Review of a minibinder against ATP synthase subunit delta

The binder covers a mostly helical surface on ATP synthase subunit delta from Lawsonia intracellularis. Two helical stretches and the loop between them present aromatic and aliphatic side chains, interspersed with glutamates and a lysine. The binder is a helical miniprotein of 82 residues. All structures and outcomes here are computed, so every statement about binding is a prediction and not a measurement.

Target sequence: MIGDIIAQRYAQALFDLGKEQSLHEVELYDTALSQIEELLMTSNELTYFLHAPIFTIYEKQGVLLKLLELIDAAQPIKNFCLLLAEKERLPLLTQIINSFKVLLDNAKNIVHGQLITAITLDEKKQSELLISLEKQTNRKLELLFQVNPDILGGIVLHIGDKVFDASLRTQLECIRNTIKKGETNHAY

Starting design: SMEGLSPKEKKELYKKRQKQLMKEYDEFKKEHPEYKEIYDEFVKTGNAEKLIKLLKKYKKMGTPMILFVYQLFMKIIEKLMN

Predicted starting complex, target first:
């Protein structure tokens, strides 16, 4: 329990550091942490060495640096791991890695987009619509709200490369096209 | 031996063994001041020849601590060298 809270704080700190640069940087940190975890899982001796209190922080940091050089880890990852050794938190490393993966998974589920309405929505209605859309899509959304009276009514939602157009303009256009196709079908 | 011990008794025996290993390891380092320089060379260069030679010397003496440390470093060196 207390170890989980401490592990979450370390994972959050590394996550925030990487996020200041980019989500890609956070993904690089996850890759490096996964490589370290794999090496520890395949070597009981290395895991014992890094966890056991009989070895000094200095000795653990030395071996840890060689390990980090083997995987060509970025300097922020080297600094983070040396800090864990200095604070005697290396036994929490697996829990830290797992917490970091959860943070990254959550960040990847945030979808950016635009929501176009025919009229201005106040903040309460914007929040209510956002919550409803997040429930319907089962994703966390960061939407830029825009007003375009030309859609006449309804909404147009742009998420990534996808467009969900439920505007009155499009519905009227679909009706007009259906009438045109219906006239052709009657000729058949 | 850990057979027949409760979880609490196993934990206490493990702590006692760790304290003994720490004491022996500290004594080894005091008897061999060159250990720190040899370890630092290993860390700096990746060359473990002097470290292995020193640990092999003490493996022949048969102390449980030296054999344990030797086995750990041999496995760690294997991992670091691929």
């Amino acid at each position: 329990m207390i170890g989980d809270i401490i592990a979450q704080r370390y994972a959050q700190a590394l996550f925030d550091l990487g996020k200041e640069q980019s989500l890609h940087e956070v993904e690089l940190y996850d890759t490096a942490l996964s490589q370290i975890e794999e090496l520890l899982m395949t070597s009981n001796e290395l895991t014992y060495f890094l966890h056991a209190p009989i070895f000094t922080i200095y000795e653990k940091q030395g071996v840890l640096l060689k390990l980090l050089e083997l995987i060509d880890a970025a300097q922020p990852i080297k600094n983070f791991c040396l800090l864990l050794a200095e604070k005697e938190r290396l036994p929490l490393l697996t829990q830290i890695i797992n917490s970091f993966k959860v943070l990254l998974d959550n960040a990847k589920n945030i979808v950016h987009g635009q929501l176009i309405t025919a009229i201005t929505l106040d903040e309460k209605k914007q929040s209510e619509l956002l919550i409803s859309l997040e429930k319907q899509t089962n994703r966390k959304l960061e939407l830029l709200f825009q007003v375009n009276p030309d859609i006449l009514g309804g909404i147009v939602l742009h998420i990534g490369d996808k467009v969900f157009d439920a505007s009155l303009r499009t519905q009227l256009e679909c009706i007009r096209n259906t009438i045109k196709k219906g006239e052709t079908n009657h000729a058949y | 031996s850990m057979e027949g011990l409760s979880p609490k008794e196993k934990k206490e025996l493990y702590k006692k063994r760790q304290k003994q290993l720490m004491k022996e390891y500290d004594e080894f380092k005091k008897e061999h001041p060159e250990y720190k320089e040899i370890y630092d060379e290993f860390v700096k260069t990746g060359n473990a020849e002097k470290l292995i030679k020193l640990l092999k010397k003490y493996k022949k003496m048969g102390t449980p601590m030296i054999l344990f440390v030797y086995q750990l470093f041999m496995k760690i060196i294997e991992k670091l060298m691929n």

In the starting design, which is the first running best, binder helix 1 lies along target Pro53, Ile54 and Phe55 and reaches target Glu59. Helix 2 covers the target from Tyr58 to Lys66. Helix 4 rests on target Glu45, Leu46, Tyr48 and Phe49 and extends to target Leu67.

V43Q is expected to weaken the complex greatly. Binder Val43 sits against target Gly62 and makes a backbone hydrogen bond with target Lys66, whereas the mutant has no reliable placement on the target. A glycine lets a neighbouring helix come close, and the longer, polar glutamine probably does not suit so snug a spot.

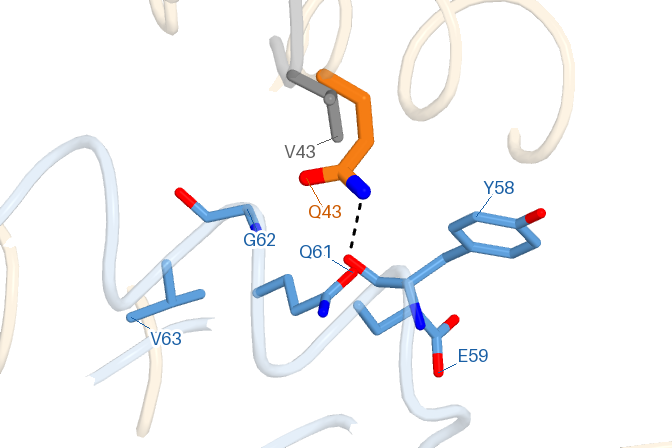
V43Q near target Tyr58, Glu59, Gly62 and Val63, with the old binder laid onto the new pose, the old side chain gray, the new one orange and target residues blue. Dashes in these pictures mark polar contacts in a single prediction; the text follows the consensus of the predictions, so the two can differ.

D40E+A48P+K75D renders the modelled binder far less sticky toward the target. Binder Asp40 had hydrogen-bonded to target Tyr58, binder Lys75 had leaned on target Glu45, and binder Ala48 had no lasting contact. The mutant's pose is uncertain. An aspartate facing a glutamate could be repelled, and proline could distort helix 3, but these effects cannot be separated.

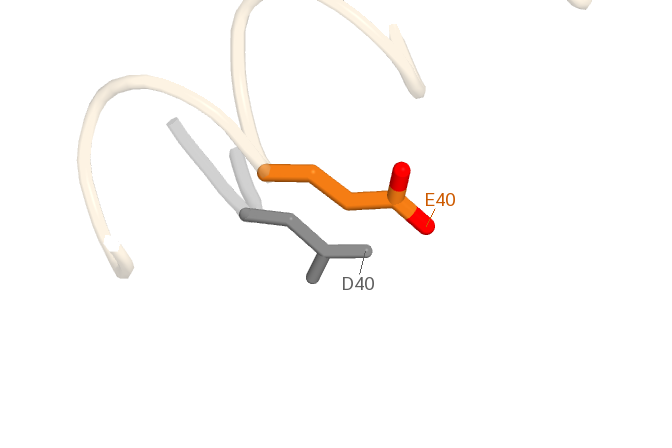
D40E, with the old binder superposed on the new pose.

Were the binder to take on Q18M, the predicted result would be a large loss of binding. Binder Gln18 touches target Pro53, and with methionine there the complex no longer settles into a dependable arrangement. The polar amide may matter at this position, although its modest starting contact does not explain so large a drop.

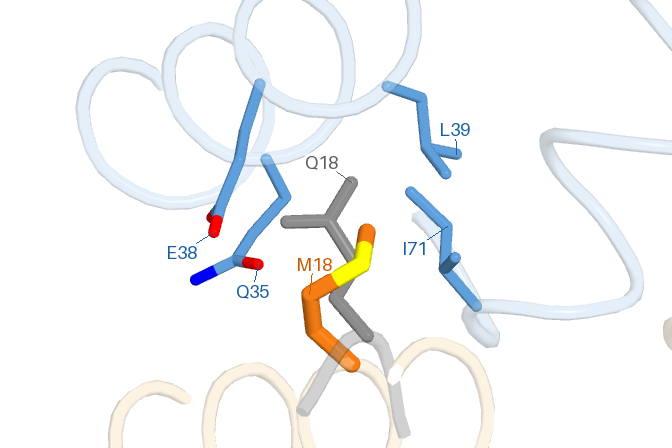
Q18M with target Gln35, Glu38, Leu39 and Ile71, the old binder overlaid on the new pose.

If we introduce Y25L+Y39K+I76L+K79F, we should see much looser binding. In the running best, binder Tyr25 and Tyr39 both hydrogen-bond to target Glu59 while covering target Phe55 and Tyr58, respectively. Binder Ile76 fits against target Leu46 and Phe49, and binder Lys79 hydrogen-bonds to target Thr42. No trustworthy pose remains, plausibly because every contacting helix is disturbed at once.

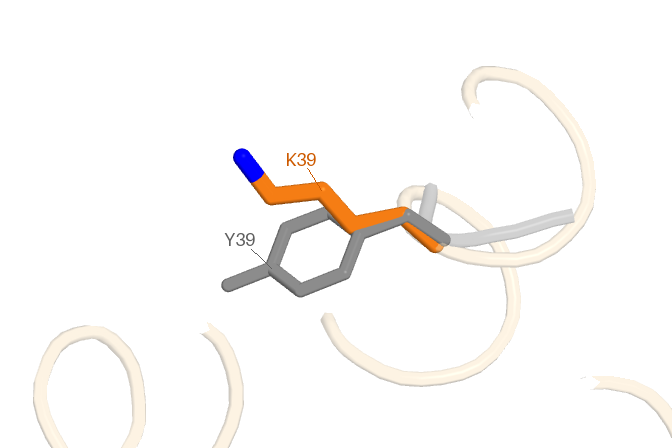
Y39K, with the old binder laid over the new pose.

The Y39Q+K75N+K79G mutant should bind far less tightly than the running best. It removes the ring of binder Tyr39 from target Tyr58, Glu59 and Val63, along with the lysines that meet target Glu45, Thr42 and Ser43, and it cannot be placed with confidence. As in the previous mutant, losing the ring is a plausible cause, though both also replace binder Lys79.

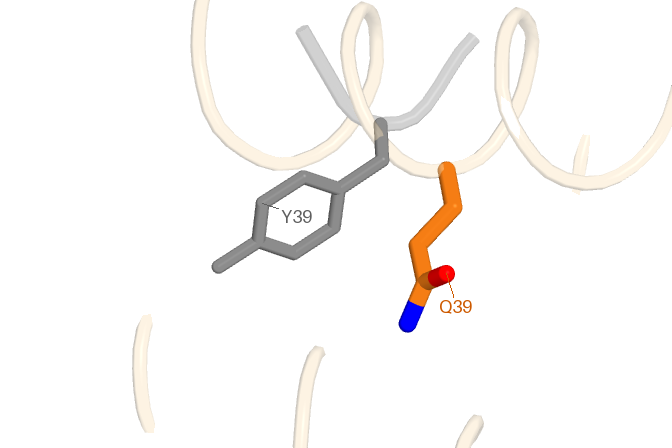
Y39Q, shown with the old binder aligned to the new pose.

Y35F on the target: a large predicted improvement. Binder Tyr35, in helix 2, hydrogen-bonds to target Glu59, while phenylalanine only grazes that residue. The contacts alone do not explain the gain. One possibility is that the glutamate is already well served by binder Tyr25 and Lys29, and that the ring sits better within the binder without its hydroxyl. This mutant becomes the running best.

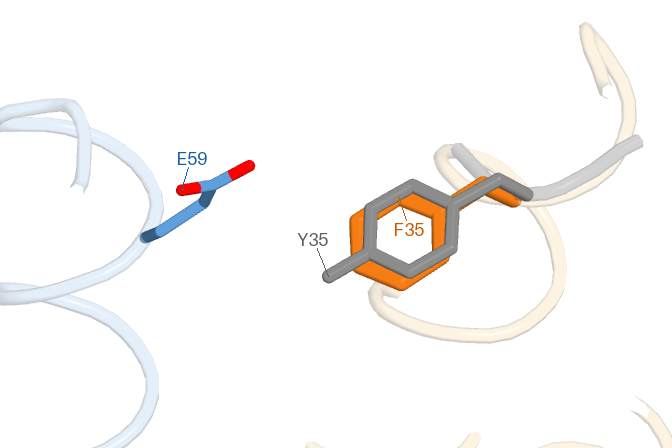
Y35F beside target Glu59.

Q18A+L21Y+M61Q+K75N is expected to weaken the complex severely. Binder Ala18 scarcely reaches target Pro53 and Ile54, which the glutamine had covered. Binder Tyr21 and Asn75 keep their predecessors' contacts with target Ile54 and Glu45, and binder position 61 stays off the interface. Elsewhere, binder Val69 gains target Phe55, but binder Lys36, Tyr39 and Leu72 lose their packing against target Tyr58, Gly62 and Phe49, respectively. This suggests a shift across the interface that cannot be assigned to one replacement.

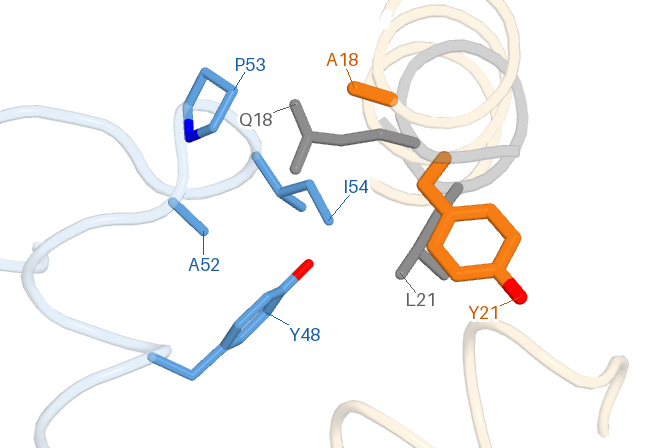
Q18A+L21Y with target Tyr48, Ala52, Pro53 and Ile54.

Q18E+Q71R+L72M leaves the modelled binder about as sticky as before. Binder Glu18 keeps the loop contacts and adds a hydrogen bond to target Tyr48, and binder Arg71 forms a new salt bridge with target Glu45. However, binder Met72 lacks the leucine's contact with target Phe49, and binder Tyr39 no longer packs against target Val63. Gains and losses may cancel, or the polar pairs may be worth little in competition with water. The running best stays.

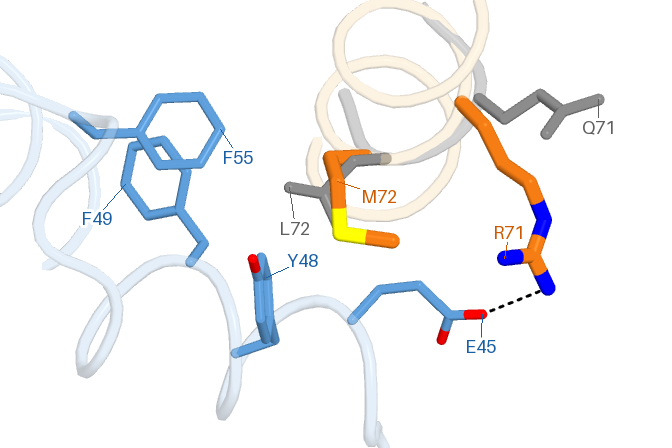
Q71R+L72M with target Glu45, Tyr48, Phe49 and Phe55.

Were the binder to take on Q18E+M22K+L72M+M81Q, the result would be a slight improvement in predicted binding. Binder Glu18 trades its contact with target Pro53 and Ile54 for a hydrogen bond to target Tyr48. Binder Lys22 keeps target Ile54 but gives up Pro53, binder Met72 keeps only target Glu45 and Tyr48, and binder position 81 has no steady contact before or after. Since packing shrinks, the small gain may come from the hydrogen bond, or from Glu18 and Lys22 stabilizing binder helix 1 as opposite charges a turn apart. All four replacements are carried forward.

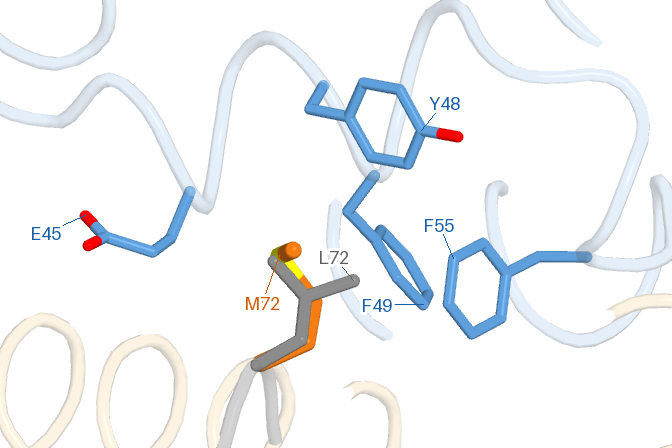
L72M among target Glu45, Tyr48, Phe49 and Phe55.

If we introduce E18I+M72W+I76Y, we can expect far looser binding. Isoleucine cannot make the hydrogen bond from binder Glu18 to target Tyr48. Large rings also replace binder Met72, which lies on target Glu45 and Tyr48, and binder Ile76, which nestles among target Leu46, Phe49 and Val63. No convincing pose emerges, perhaps because helix 4 has no room for that bulk.

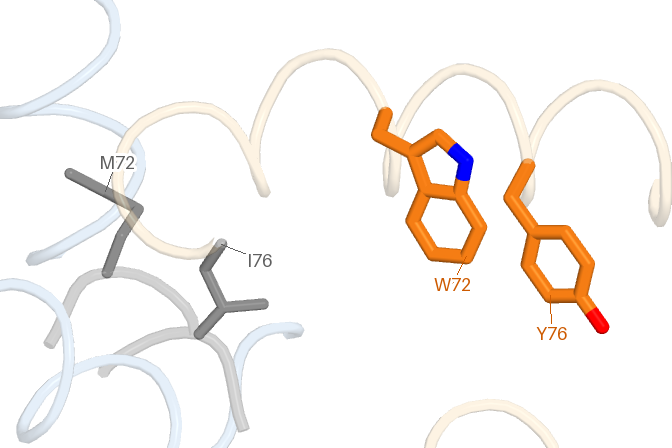
M72W+I76Y, with the old binder superposed on the new pose.

The L21W+K22W+V69I mutant should bind much less tightly than the running best. Binder Leu21 and Lys22 both rest on target Ile54, and binder Val69 just brushes target Phe55. The mutant's placement is unreliable, so its contacts cannot be read, but adjacent tryptophans may well crowd the target loop.

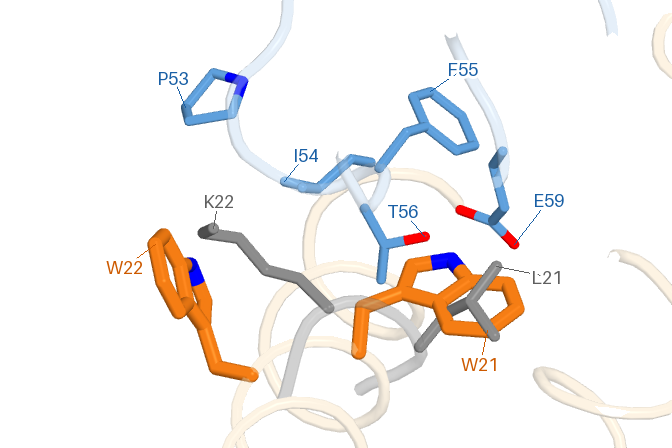
L21W+K22W with target Pro53, Ile54, Phe55, Thr56 and Glu59, the old binder overlaid on the new pose.

K36H+Y39W+V69Q+K75H on the target: a predicted wash. Binder Trp39 reaches target Phe49 but lacks the tyrosine's hydrogen bonds to the target backbone, and binder His36 still touches target Tyr58 without the lysine's hydrogen bond. Binder Gln69 and His75 gain hydrogen bonds to target Tyr48 and Ser43, while binder Glu18 and Lys79 lose theirs to target Tyr48 and Thr42. The exchange appears roughly even and suggests that binder position 39 tolerates another aromatic ring. These replacements are not kept.

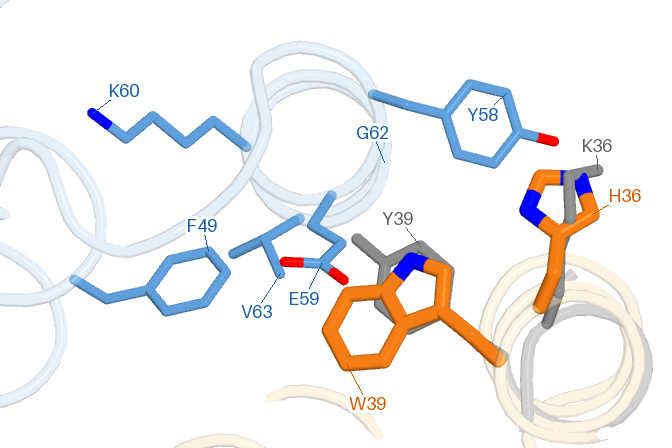
K36H+Y39W with target Phe49, Tyr58, Glu59, Gly62 and Val63.

E18Q+K22G+Q71R+M72L is expected to leave the strength of the complex about unchanged. Binder Gln18 preserves the hydrogen bond to target Tyr48, so that bond seems not to need a charge. Binder Gly22 nearly lets go of target Ile54, binder Leu72 adds target Phe55, and binder Arg71 finds no steady partner this time. Binder Ile76 and Lys79 pick up target Glu45 and Leu46, respectively, so extra packing by helix 4 may offset the loss on helix 1. The running best stands.

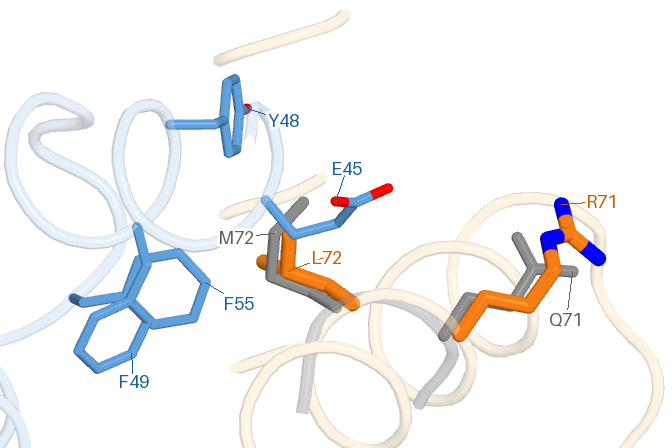
Q71R+M72L with target Glu45, Tyr48, Phe49 and Phe55.

Y25L+D40E+M72I+I76R makes the binder far less sticky in the prediction, with no well-defined pose. Leucine cannot reproduce the hydrogen bond from binder Tyr25 to target Glu59, and arginine brings a charge to where binder Ile76 met the nonpolar target Leu46, Phe49 and Val63. Either could be costly, as could altering binder Asp40 at target Tyr58 or binder Met72 at target Glu45 and Tyr48.

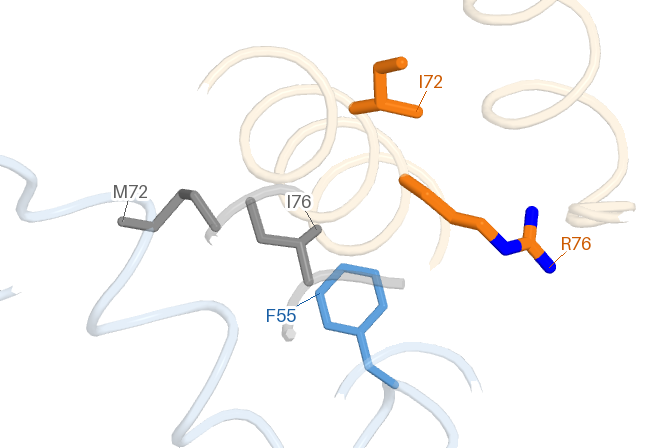
M72I+I76R with target Phe55, the old binder laid over the new pose.

Were the binder to take on I38G+Y39F+K44E, the result would be a large improvement in computed binding. Binder Phe39 still lies against target Tyr58, Glu59 and Val63, without the tyrosine's backbone hydrogen bonds or its contact with target Gly62. Binder positions 38 and 44 make no lasting contact in either form. Binder Phe68 gains target Phe55, and binder Val43 loses its backbone hydrogen bond with target Lys66. The ring thus seems to matter more than its hydroxyl, but the contacts do not fully explain the gain, and no single replacement can be credited. All three are kept.

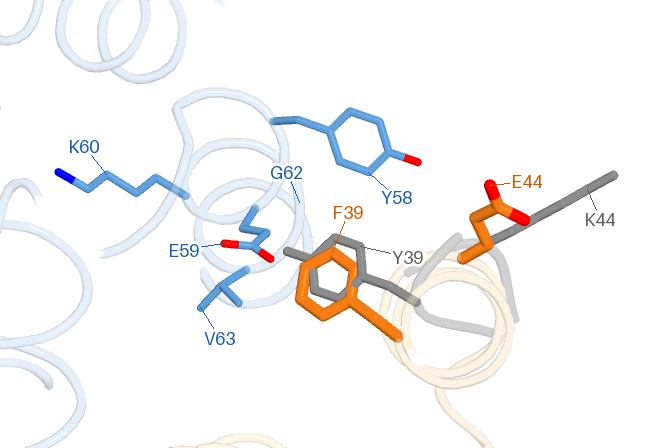
Y39F+K44E with target Tyr58, Glu59, Lys60, Gly62 and Val63.

This last mutant is the best design overall. It differs from the start by Q18E+M22K+Y35F+I38G+Y39F+K44E+L72M+M81Q and is predicted to bind far better, through a confidently modelled interface.

Final design: SMEGLSPKEKKELYKKREKQLKKEYDEFKKEHPEFKEGFDEFVETGNAEKLIKLLKKYKKMGTPMILFVYQMFMKIIEKLQN

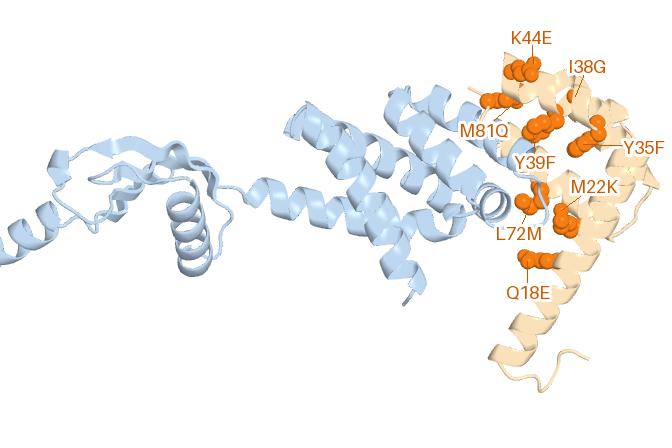
The whole final complex, with the target pale blue, the binder pale orange and the side chains that differ from the start as orange spheres.

The predictions favor a closely fitted nonpolar face supported by selected polar contacts. On binder helix 2, they favor an aromatic ring at 39 against target Tyr58, Glu59 and Val63, a compact valine at 43 over target Gly62, and phenylalanine at 35, the only gain traced to a single replacement. On helix 1, they favor glutamate or glutamine at 18, within hydrogen-bonding reach of target Tyr48. On helix 4, they favor leucine or methionine at 72 and isoleucine at 76 over target Leu46, Tyr48 and Phe49. Every improved design also keeps binder Tyr25 and Lys29 for target Glu59, binder Asp40 for target Tyr58 and binder Lys79 for target Thr42, along with the nonpolar binder Leu21, Phe68, Phe73 and Leu80, although none of these is tested alone.

The predictions disfavor glutamine at binder position 43 and methionine at 18. On the weaker evidence of combined replacements, they also disfavor losing the binder's ring at 25 or 39, bulky aromatics at 21, 22, 72 or 76, a charge at 76, an acid at 75 and proline in helix 3. Hydrogen bonds are a poor guide by themselves, since both large predicted gains come with the removal of a hydrogen-bonding hydroxyl while its ring is kept.